Q: What chemical problem does this site pose?

A: The target, an AB hydrolase-1 domain-containing protein from Pseudomonadota, mixes arginines with hydrophobic side chains across helices and loops. A binder must accommodate charge and nonpolar surface side by side. Every structure and binding change here is a computed prediction, not an observation.

Q: The target sequence is: MILLVHGWGFDATLWDGVRAALPPDVAVEAVDLGFFGAPTTLPDRVDLAVGHSLGALFLLTERPDMAARLVLVNGFPRFTAAPDFPLGVAPRVVERMARRLKDAPAEVVDAFRDRCGAGPAGGVPDLAQLAWGLDLLHHGDGRAALPGRSFSVIAGTADPIVPPAMTEAAFGAGVRWLDGGHLLPLTHPQEVAAAIMEARP

The starting antibody Fv is: VH: QVQLKQSGPGLVQPSQSLSITCTVSGFSSFFHFEHWVRQSPGKGLEWLGLIFLKIDKSYSPAFISRLSISEDNSKSQVFFKMNSLQADDTAIYFCAREVYIGPDFVIAYWGQGTSVTVSS VL: DIVMTQSQKFMSTTVGDRVSITCKASQNVKNDLAWYQQKPGQSPKLLIYSASTRATGVPDRFTGSGSGTDFTLTISNMQSEDLADYFCQQDSSLDSVTFGGGTKLEIK

A model of the two together, with the target as the first chain:
């Protein structure tokens, strides 16, 4: 079975195009992290896990043993900059989002989605889950889960959220670059599906 | 290369509003903060405020009651409005972009400036 | 809030000289300090960030040093095109930016 994990401010429907591009006999499940209510229960183990953005970080930090093989789409093993990861996003970015989230969760989510190139979210924001997701972006570090792992990385050359230099610093050579932004599952579903099929054991 | 181009009127009547549009080209995909700064002969550079992600705004306390900053990402534009101008608001007004370089944000790109004179 | 002081408002120099411009912060700003050059009728230009890192395209004769509260911009082997105003700037706060009063370099 293949597990699909969306990023911050999105839900399981991020994967609808990718699921439609996968062969119909492939067992696939898109989980929901609950940013708009109703999180799904995650399985203990799967053959392949695919994470988008925060979903990639989640797989490397919260569930490092869930799958032997990974596909990371617009992903990162650490989001924020640190002395040993200077090309990450400055922590003040996440700090300002978290501060505003307390007062205006829908507005922060919709502003972030707009920066990604998406329309407003359709559901009611869950403040606690969204704050948890920002905390994971701020403090999460899954770099220790990468050595010895079988994984592939798909990234956008025009990603306004995860800059190409950050992706190169985190993963080095071998990144599959697509001519797209932060939402490759929506804009390049055929290419993402193909990469998932290539990564299968 | 990132470029910031400013537009807006150069001559303003007392008590009227100043509006300046800053259009950004060569835009990178990084997170960024848009700043407004003014410069007058006797006061040097004065920071006025910033905007981040449409809704997160900070204004200098001296200007907070009459300053408004907004943006339109689809047009790569940032908008500056200041109300109730007086003679001592005569200055050059700059938009400037703070970008992430290494572990820090730094104001690296500046507009050409809008010279504003408040006539008597 | 954090006050940035450039105690020398004017400095006289000649081509070939070594010039040091100082900036003092009222509080510890670690290395969150930038230097800008501004020529008449132009916008400020970034020279140094993180106290000591040269921006792209800035000549080696410009060096930044210091940390905490005391910072120095040094220009070795002064050139005529280096005659300008120089400003320090701190950005250690999430909500504000402050600039030094500036130091104008003049030909002796």
């Amino acid at each position: 079975m293949i597990l699909l994990v969306h990023g911050w401010g999105f839900d399981a429907t991020l994967w609808d195009g990718v699921r439609a591009a996968l062969p119909p006999d492939v067992a696939v499940e898109a989980v929901d992290l609950g940013f708009f209510g109703a999180p799904t229960t995650l399985p203990d183990r799967v053959d392949l896990a695919v994470g988008h953005s925060l979903g990639a970080l989640f797989l490397l930090t919260e569930r490092p043993d869930m799958a032997a093989r990974l596909v990371l789409v617009n992903g990162f093993p650490r989001f924020t900059a640190a002395p040993d990861f200077p090309l990450g996003v400055a922590p003040r970015v996440v700090e300002r989002m978290a501060r505003r989230l307390k007062d205006a969760p829908a507005e922060v989510v919709d502003a972030f989605r707009d920066r990604c190139g998406a329309g407003p979210a359709g559901g009611v924001p869950d403040l606690a889950q969204l704050a948890w997701g920002l905390d994971l972006l701020h403090h999460g570090d899954g770099r220790a889960a990468l050595p010895g792992r079988s994984f592939s990385v798909i990234a956008g050359t025009a990603d306004p959220i995860v800059p190409p230099a950050m992706t190169e610093a985190a993963f080095g050579a071998g990144v599959r670059w697509l001519d797209g932004g932060h939402l490759l599952p929506l804009t390049h579903p055929q290419e993402v599906a193909a990469a998932i099929m290539e990564a299968r054991p | 290369q990132v470029q910031l181009k400013q537009s807006g009127p150069g001559l303003v009547q007392p008590s009227q509003s100043l509006s300046i549009t800053c259009t950004v080209s060569g835009f990178s995909s990084f997170f960024h903060f848009e700043h407004w700064v003014r410069q007058s002969p006797g006061k040097g550079l004065e920071w006025l405020g910033l905007i981040f992600l449409k809704i997160d705004k900070s204004y200098s306390p001296a200007f907070i009651s009459r300053l408004s900053i907004s943006e339109d990402n689809s047009k790569s534009q940032v908008f500056f409005k200041m109300n109730s101008l007086q003679a001592d608001d005569t200055a050059i007004y700059f938009c400037a972009r703070e970008v992430y370089i290494g572990p820090d944000f730094v104001i690296a790109y500046w507009g050409q400036g809008t010279s504003v004179t408040v006539s008597s | 809030d954090i006050v940035m002081t450039q105690s020398q408002k004017f400095m006289s120099t000649t081509v070939g000289d070594r010039v040091s411009i100082t900036c003092k912060a009222s509080q510890n700003v670690k290395n969150d300090l930038a230097w800008y050059q501004q020529k008449p009728g132009q916008s400020p230009k970034l020279l140094i960030y993180s106290a000591s890192t040269r921006a792209t395209g800035v000549p080696d004769r410009f060096t930044g040093s210091g940390s905490g509260t005391d910072f120095t911009l040094t220009i070795s082997n002064m050139q005529s095109e280096d005659l300008a105003d120089y400003f320090c700037q701190q950005d250690s706060s999430l909500d504000s930016v402050t600039f030094g009063g500036g130091t104008k370099l003049e030909i002796k």

How are residues named?

A: Numbering is sequential along each chain. Binder residues are marked heavy or light; the rest are the target's.

Q: Is the variant with heavy F52Y, heavy I55Q and light S93N predicted to improve on the starting template?

A: No, it is a step backward. In the template's CDR-H2, heavy F52 rests on V93 and R96, and heavy I55 on R100, E107 and V108; light S93 has no stable contact. The variant cannot be placed reliably, so added polarity at those packing positions is only a possible cause.

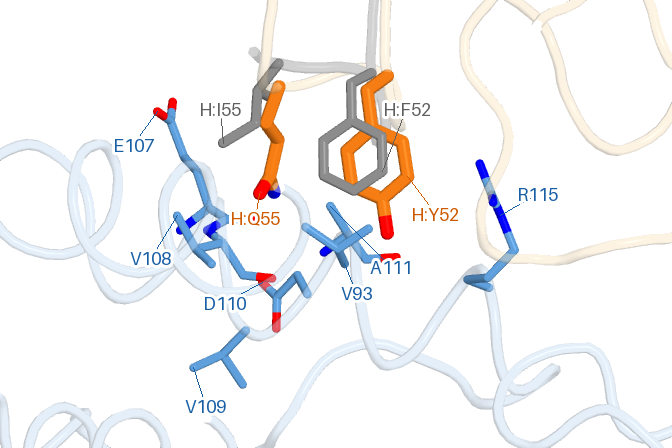
Heavy I55Q and F52Y, overlaid on the earlier pose near V93, V108 and A111, with old side chains gray, new ones orange and target residues blue. These views use one predicted model apiece and draw its polar contacts as dashes; a bond that most other predictions lack is treated as absent in the text.

Q: Does heavy F105N compromise predicted recognition?

A: No, recognition improves greatly, and this becomes the template. The CDR-H3 phenylalanine covers A90, R92 and V93, whereas asparagine touches only R92. Meanwhile heavy F31 gains F112, heavy F33 gains V93 and heavy F52 gains M97. Removing the ring may let these other residues settle closer.

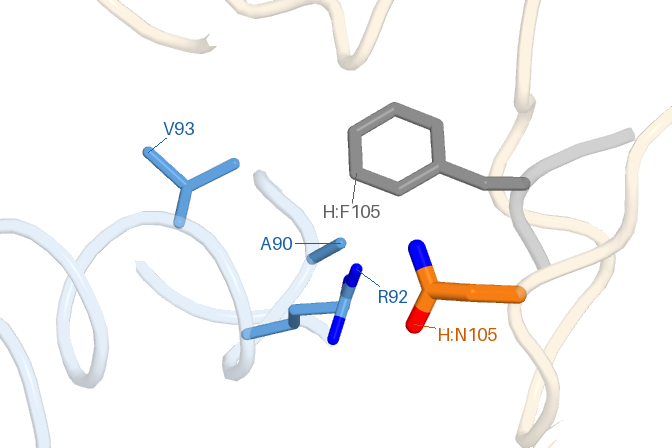
Heavy F105N beside A90, R92 and V93.

Q: Up, down or flat: how do heavy F31L, F33L and I55V together affect modelled binding?

A: Up, and all are carried forward. In CDR-H1, heavy L31 keeps I161 and trades V93 and F112 for V89, while heavy L33 retains only R96. Heavy V55 exchanges R100 for A111, and heavy L50, L53 and K54 gain packing. Smaller hydrophobes may fit better, though this variant cannot apportion credit.

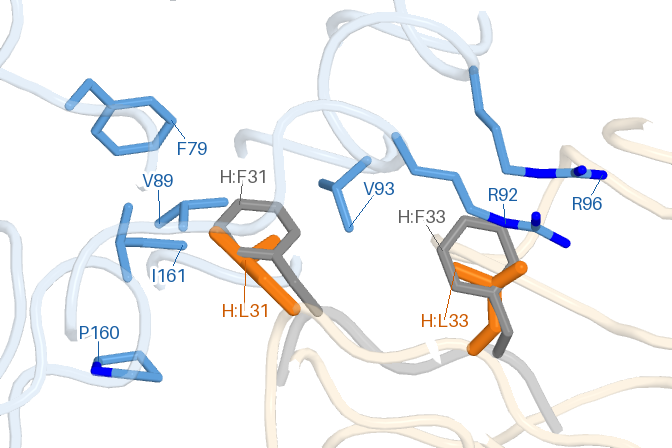
Heavy F31L and F33L near V89, V93, R96 and I161.

Q: Should I prioritize a variant with heavy F52L, L53M and Y100I?

A: No, predicted binding falls sharply. Heavy L52 loses the ring's contact with M97, while heavy M53 keeps leucine's partners. Heavy I100 keeps A90 but swaps A81 and P91 for V89, and heavy D56 loses its salt bridge to R99. Either missing ring could matter.

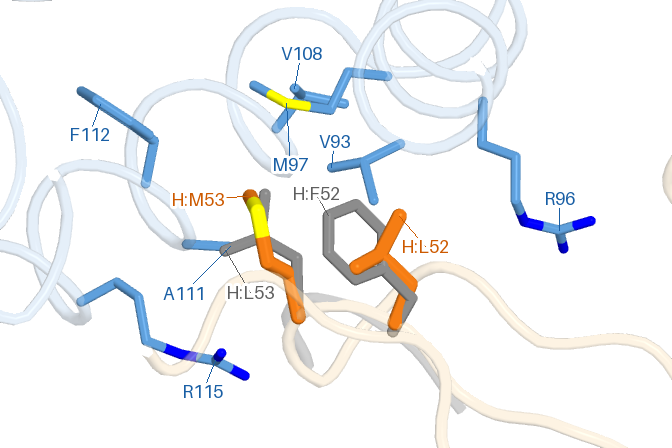
Heavy L53M and F52L near V93, M97, F112 and R115.

Q: Classify heavy L31F, F52V and D56T together: expected to enhance affinity, reduce it, or be neutral?

A: Expected to reduce it. Heavy F31 adds V93, but heavy V52 misses M97, and neutral heavy T56 cannot keep aspartate's salt bridges to R96, R99 and R100. Heavy L53 also loses packing. Poorer charge pairing is one plausible contributor.

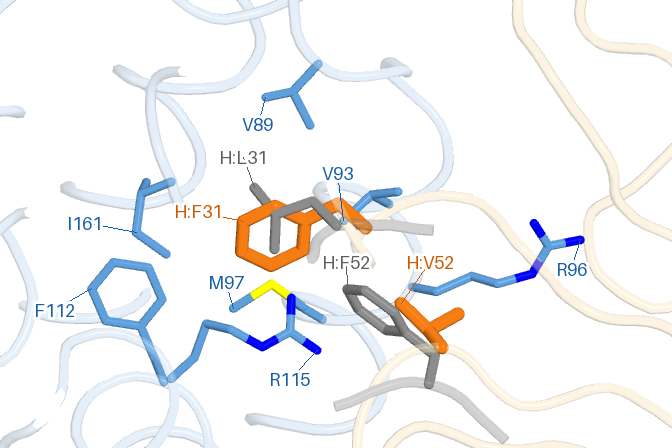
Heavy L31F and F52V near V89, V93, M97 and I161.

Q: Verdict on heavy L31F alone?

A: Detrimental in the prediction. Phenylalanine keeps V89 and I161 and adds V93 and F112, yet heavy N73 slips off R115 and heavy Y100 off P91. The ring may gain its contacts by shifting the binder elsewhere. This reversal suggests that leucine here contributed to the earlier gain.

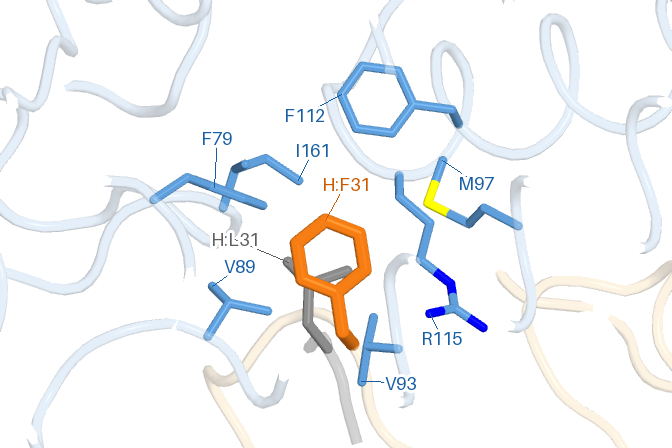
Heavy L31F among V89, V93, F112 and I161.

Q: Is heavy L31F combined with heavy K54S and light D91Y a predicted improvement on the template?

A: No, it does worse. Heavy F31 additionally reaches F79, while heavy S54 gives up lysine's A111 contact and D114 salt bridge. Light D91, in CDR-L3, only grazes R92; as tyrosine it makes a backbone hydrogen bond there. Heavy D56 loses its pairing with R100. Since heavy L31F is unfavorable alone, the other edits' effects remain unclear.

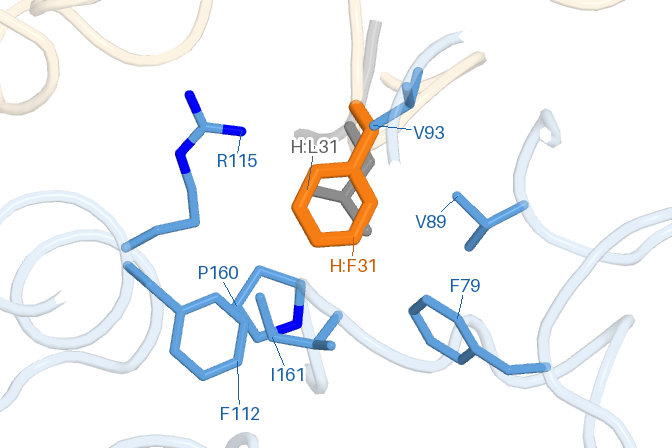
Heavy L31F near F79, V89, V93, F112 and I161.

Q: Does heavy S58E compromise modelled recognition?

A: No, recognition is about the same, and the template stays. Serine's hydrogen bond to R96 gives way to a glutamate salt bridge with R99, apparently an even exchange.

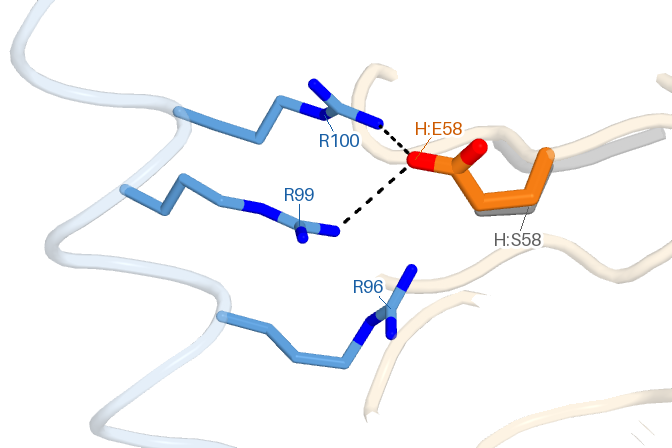
Heavy S58E beside R96, R99 and R100.

Q: Up, down or flat for predicted binding with heavy S28P?

A: Roughly flat, so it is not kept. Serine just brushes P163, and proline brushes D159 and P163. This CDR-H1 position is probably too peripheral for the swap to matter.

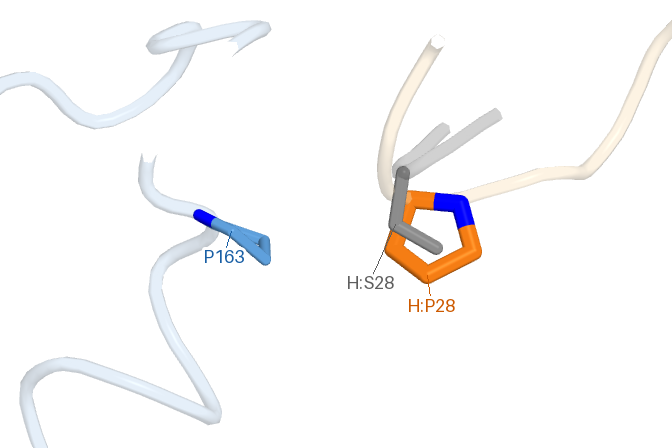
Heavy S28P near P163.

Q: Does heavy L31P deserve priority?

A: No, binding is expected to fall. Proline leaves V89 and I161 for R115, while heavy F30, L53 and E71 lose contacts with that arginine. Its short, rigid ring may both vacate the hydrophobic patch and distort the loop.

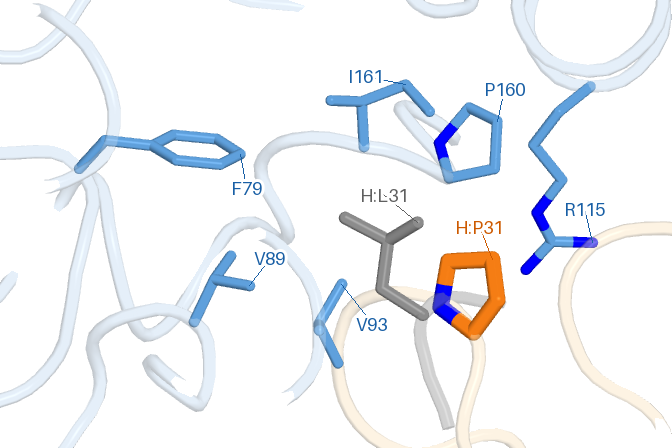
Heavy L31P near V89, R115 and I161.

Q: How would you classify the predicted affinity effect of heavy F30H, F52T and D56Y together?

A: Strongly reducing. Heavy H30 keeps the backbone hydrogen bond to R115 but no longer lies against it. Heavy T52 loses V93 and M97. Heavy Y56 touches R96 and R100 without aspartate's salt bridges, and heavy S58 and N73 lose hydrogen bonds. Both packing and charge pairing suffer, so no single edit takes the blame.

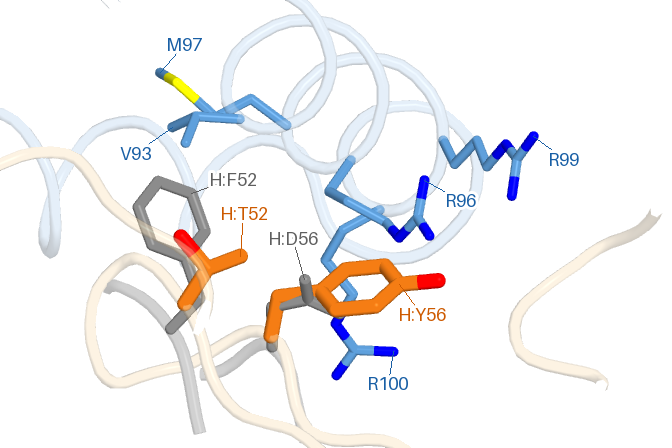
Heavy D56Y and F52T near V93, R96, M97, R99 and R100.

Q: What is the verdict on heavy L50N?

A: Predicted to be detrimental. This CDR-H2 leucine lies against R96; asparagine hydrogen-bonds to it instead, and light D95 loses its salt bridge to R96. The new bond may draw the arginine away from a better partner.

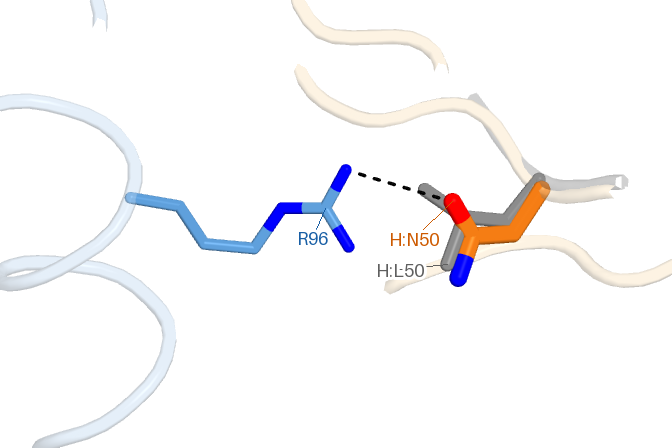
Heavy L50N beside R96.

Q: Is heavy F30N predicted to improve on the template?

A: Yes, and it becomes the new template. Asparagine preserves phenylalanine's contacts with R115 and P160. Its side chain adds a hydrogen bond to the R115 backbone, and its own backbone bonds to that of P160. These plausibly outweigh heavy L31 losing V89 and heavy K54 losing A111 and D114.

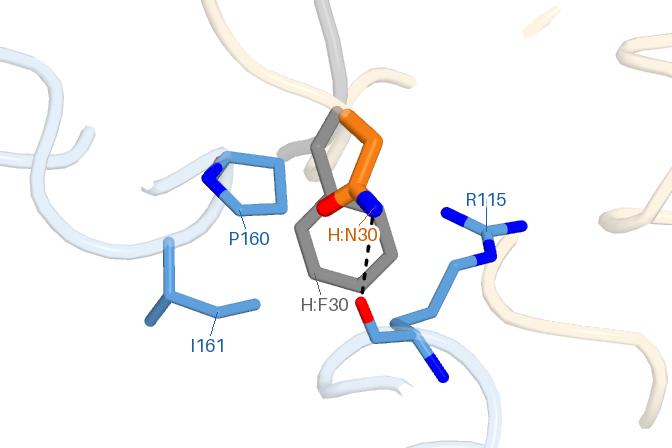
Heavy F30N beside R115, P160 and I161.

Q: Does heavy L31Y compromise predicted recognition?

A: Yes, severely. Leucine now sits on V93 and I161; tyrosine adds F79, V89 and a hydrogen bond to the I161 backbone. Heavy K54 regains D114, but heavy N30 loses its bond to the R115 backbone, and heavy S58 its bond to R96. As with phenylalanine, bulk here seems to disturb contacts elsewhere.

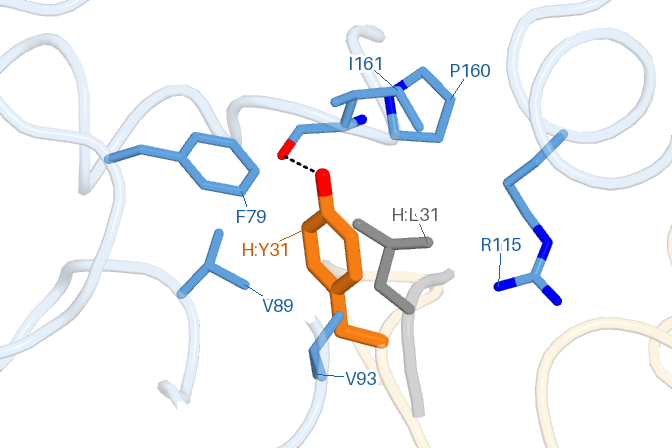
Heavy L31Y among F79, V89, V93 and I161.

Q: Which design is best overall?

A: The one carrying heavy F30N, F31L, F33L, I55V and F105N, predicted to bind far better than the start, with a confidently modelled interface: VH: QVQLKQSGPGLVQPSQSLSITCTVSGFSSNLHLEHWVRQSPGKGLEWLGLIFLKVDKSYSPAFISRLSISEDNSKSQVFFKMNSLQADDTAIYFCAREVYIGPDNVIAYWGQGTSVTVSS VL: DIVMTQSQKFMSTTVGDRVSITCKASQNVKNDLAWYQQKPGQSPKLLIYSASTRATGVPDRFTGSGSGTDFTLTISNMQSEDLADYFCQQDSSLDSVTFGGGTKLEIK

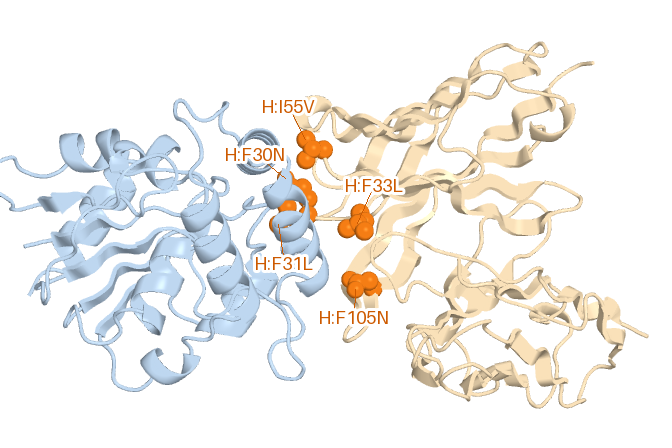
The final complex, target pale blue and binder pale orange, with side chains changed from the start as orange spheres.

Q: What does this target want from a binder?

A: The predictions favor acidic partners for its arginines: heavy D56 and light D95 at the R96, R99 and R100 cluster, heavy E98 and light D91 at R92, and heavy E71 at R115. Heavy N30, N73 and S58 supply hydrogen bonds, though glutamate serves about equally at heavy 58.

The nonpolar surface is covered by heavy L31 on V93 and I161, heavy F52 on V93 and M97, heavy L53 on A111 and F112, heavy V55 on V108, and heavy Y100 on the loop around A90.

The clearest preferences are asparagine over phenylalanine at heavy 105 and 30, and leucine at heavy 31 and 50. Avoid aromatics or proline at heavy 31, and asparagine at heavy 50. Keeping heavy F52 and D56 looks prudent, although they are only replaced alongside other edits. Throughout, an added contact is worth judging by what it costs the rest of the interface.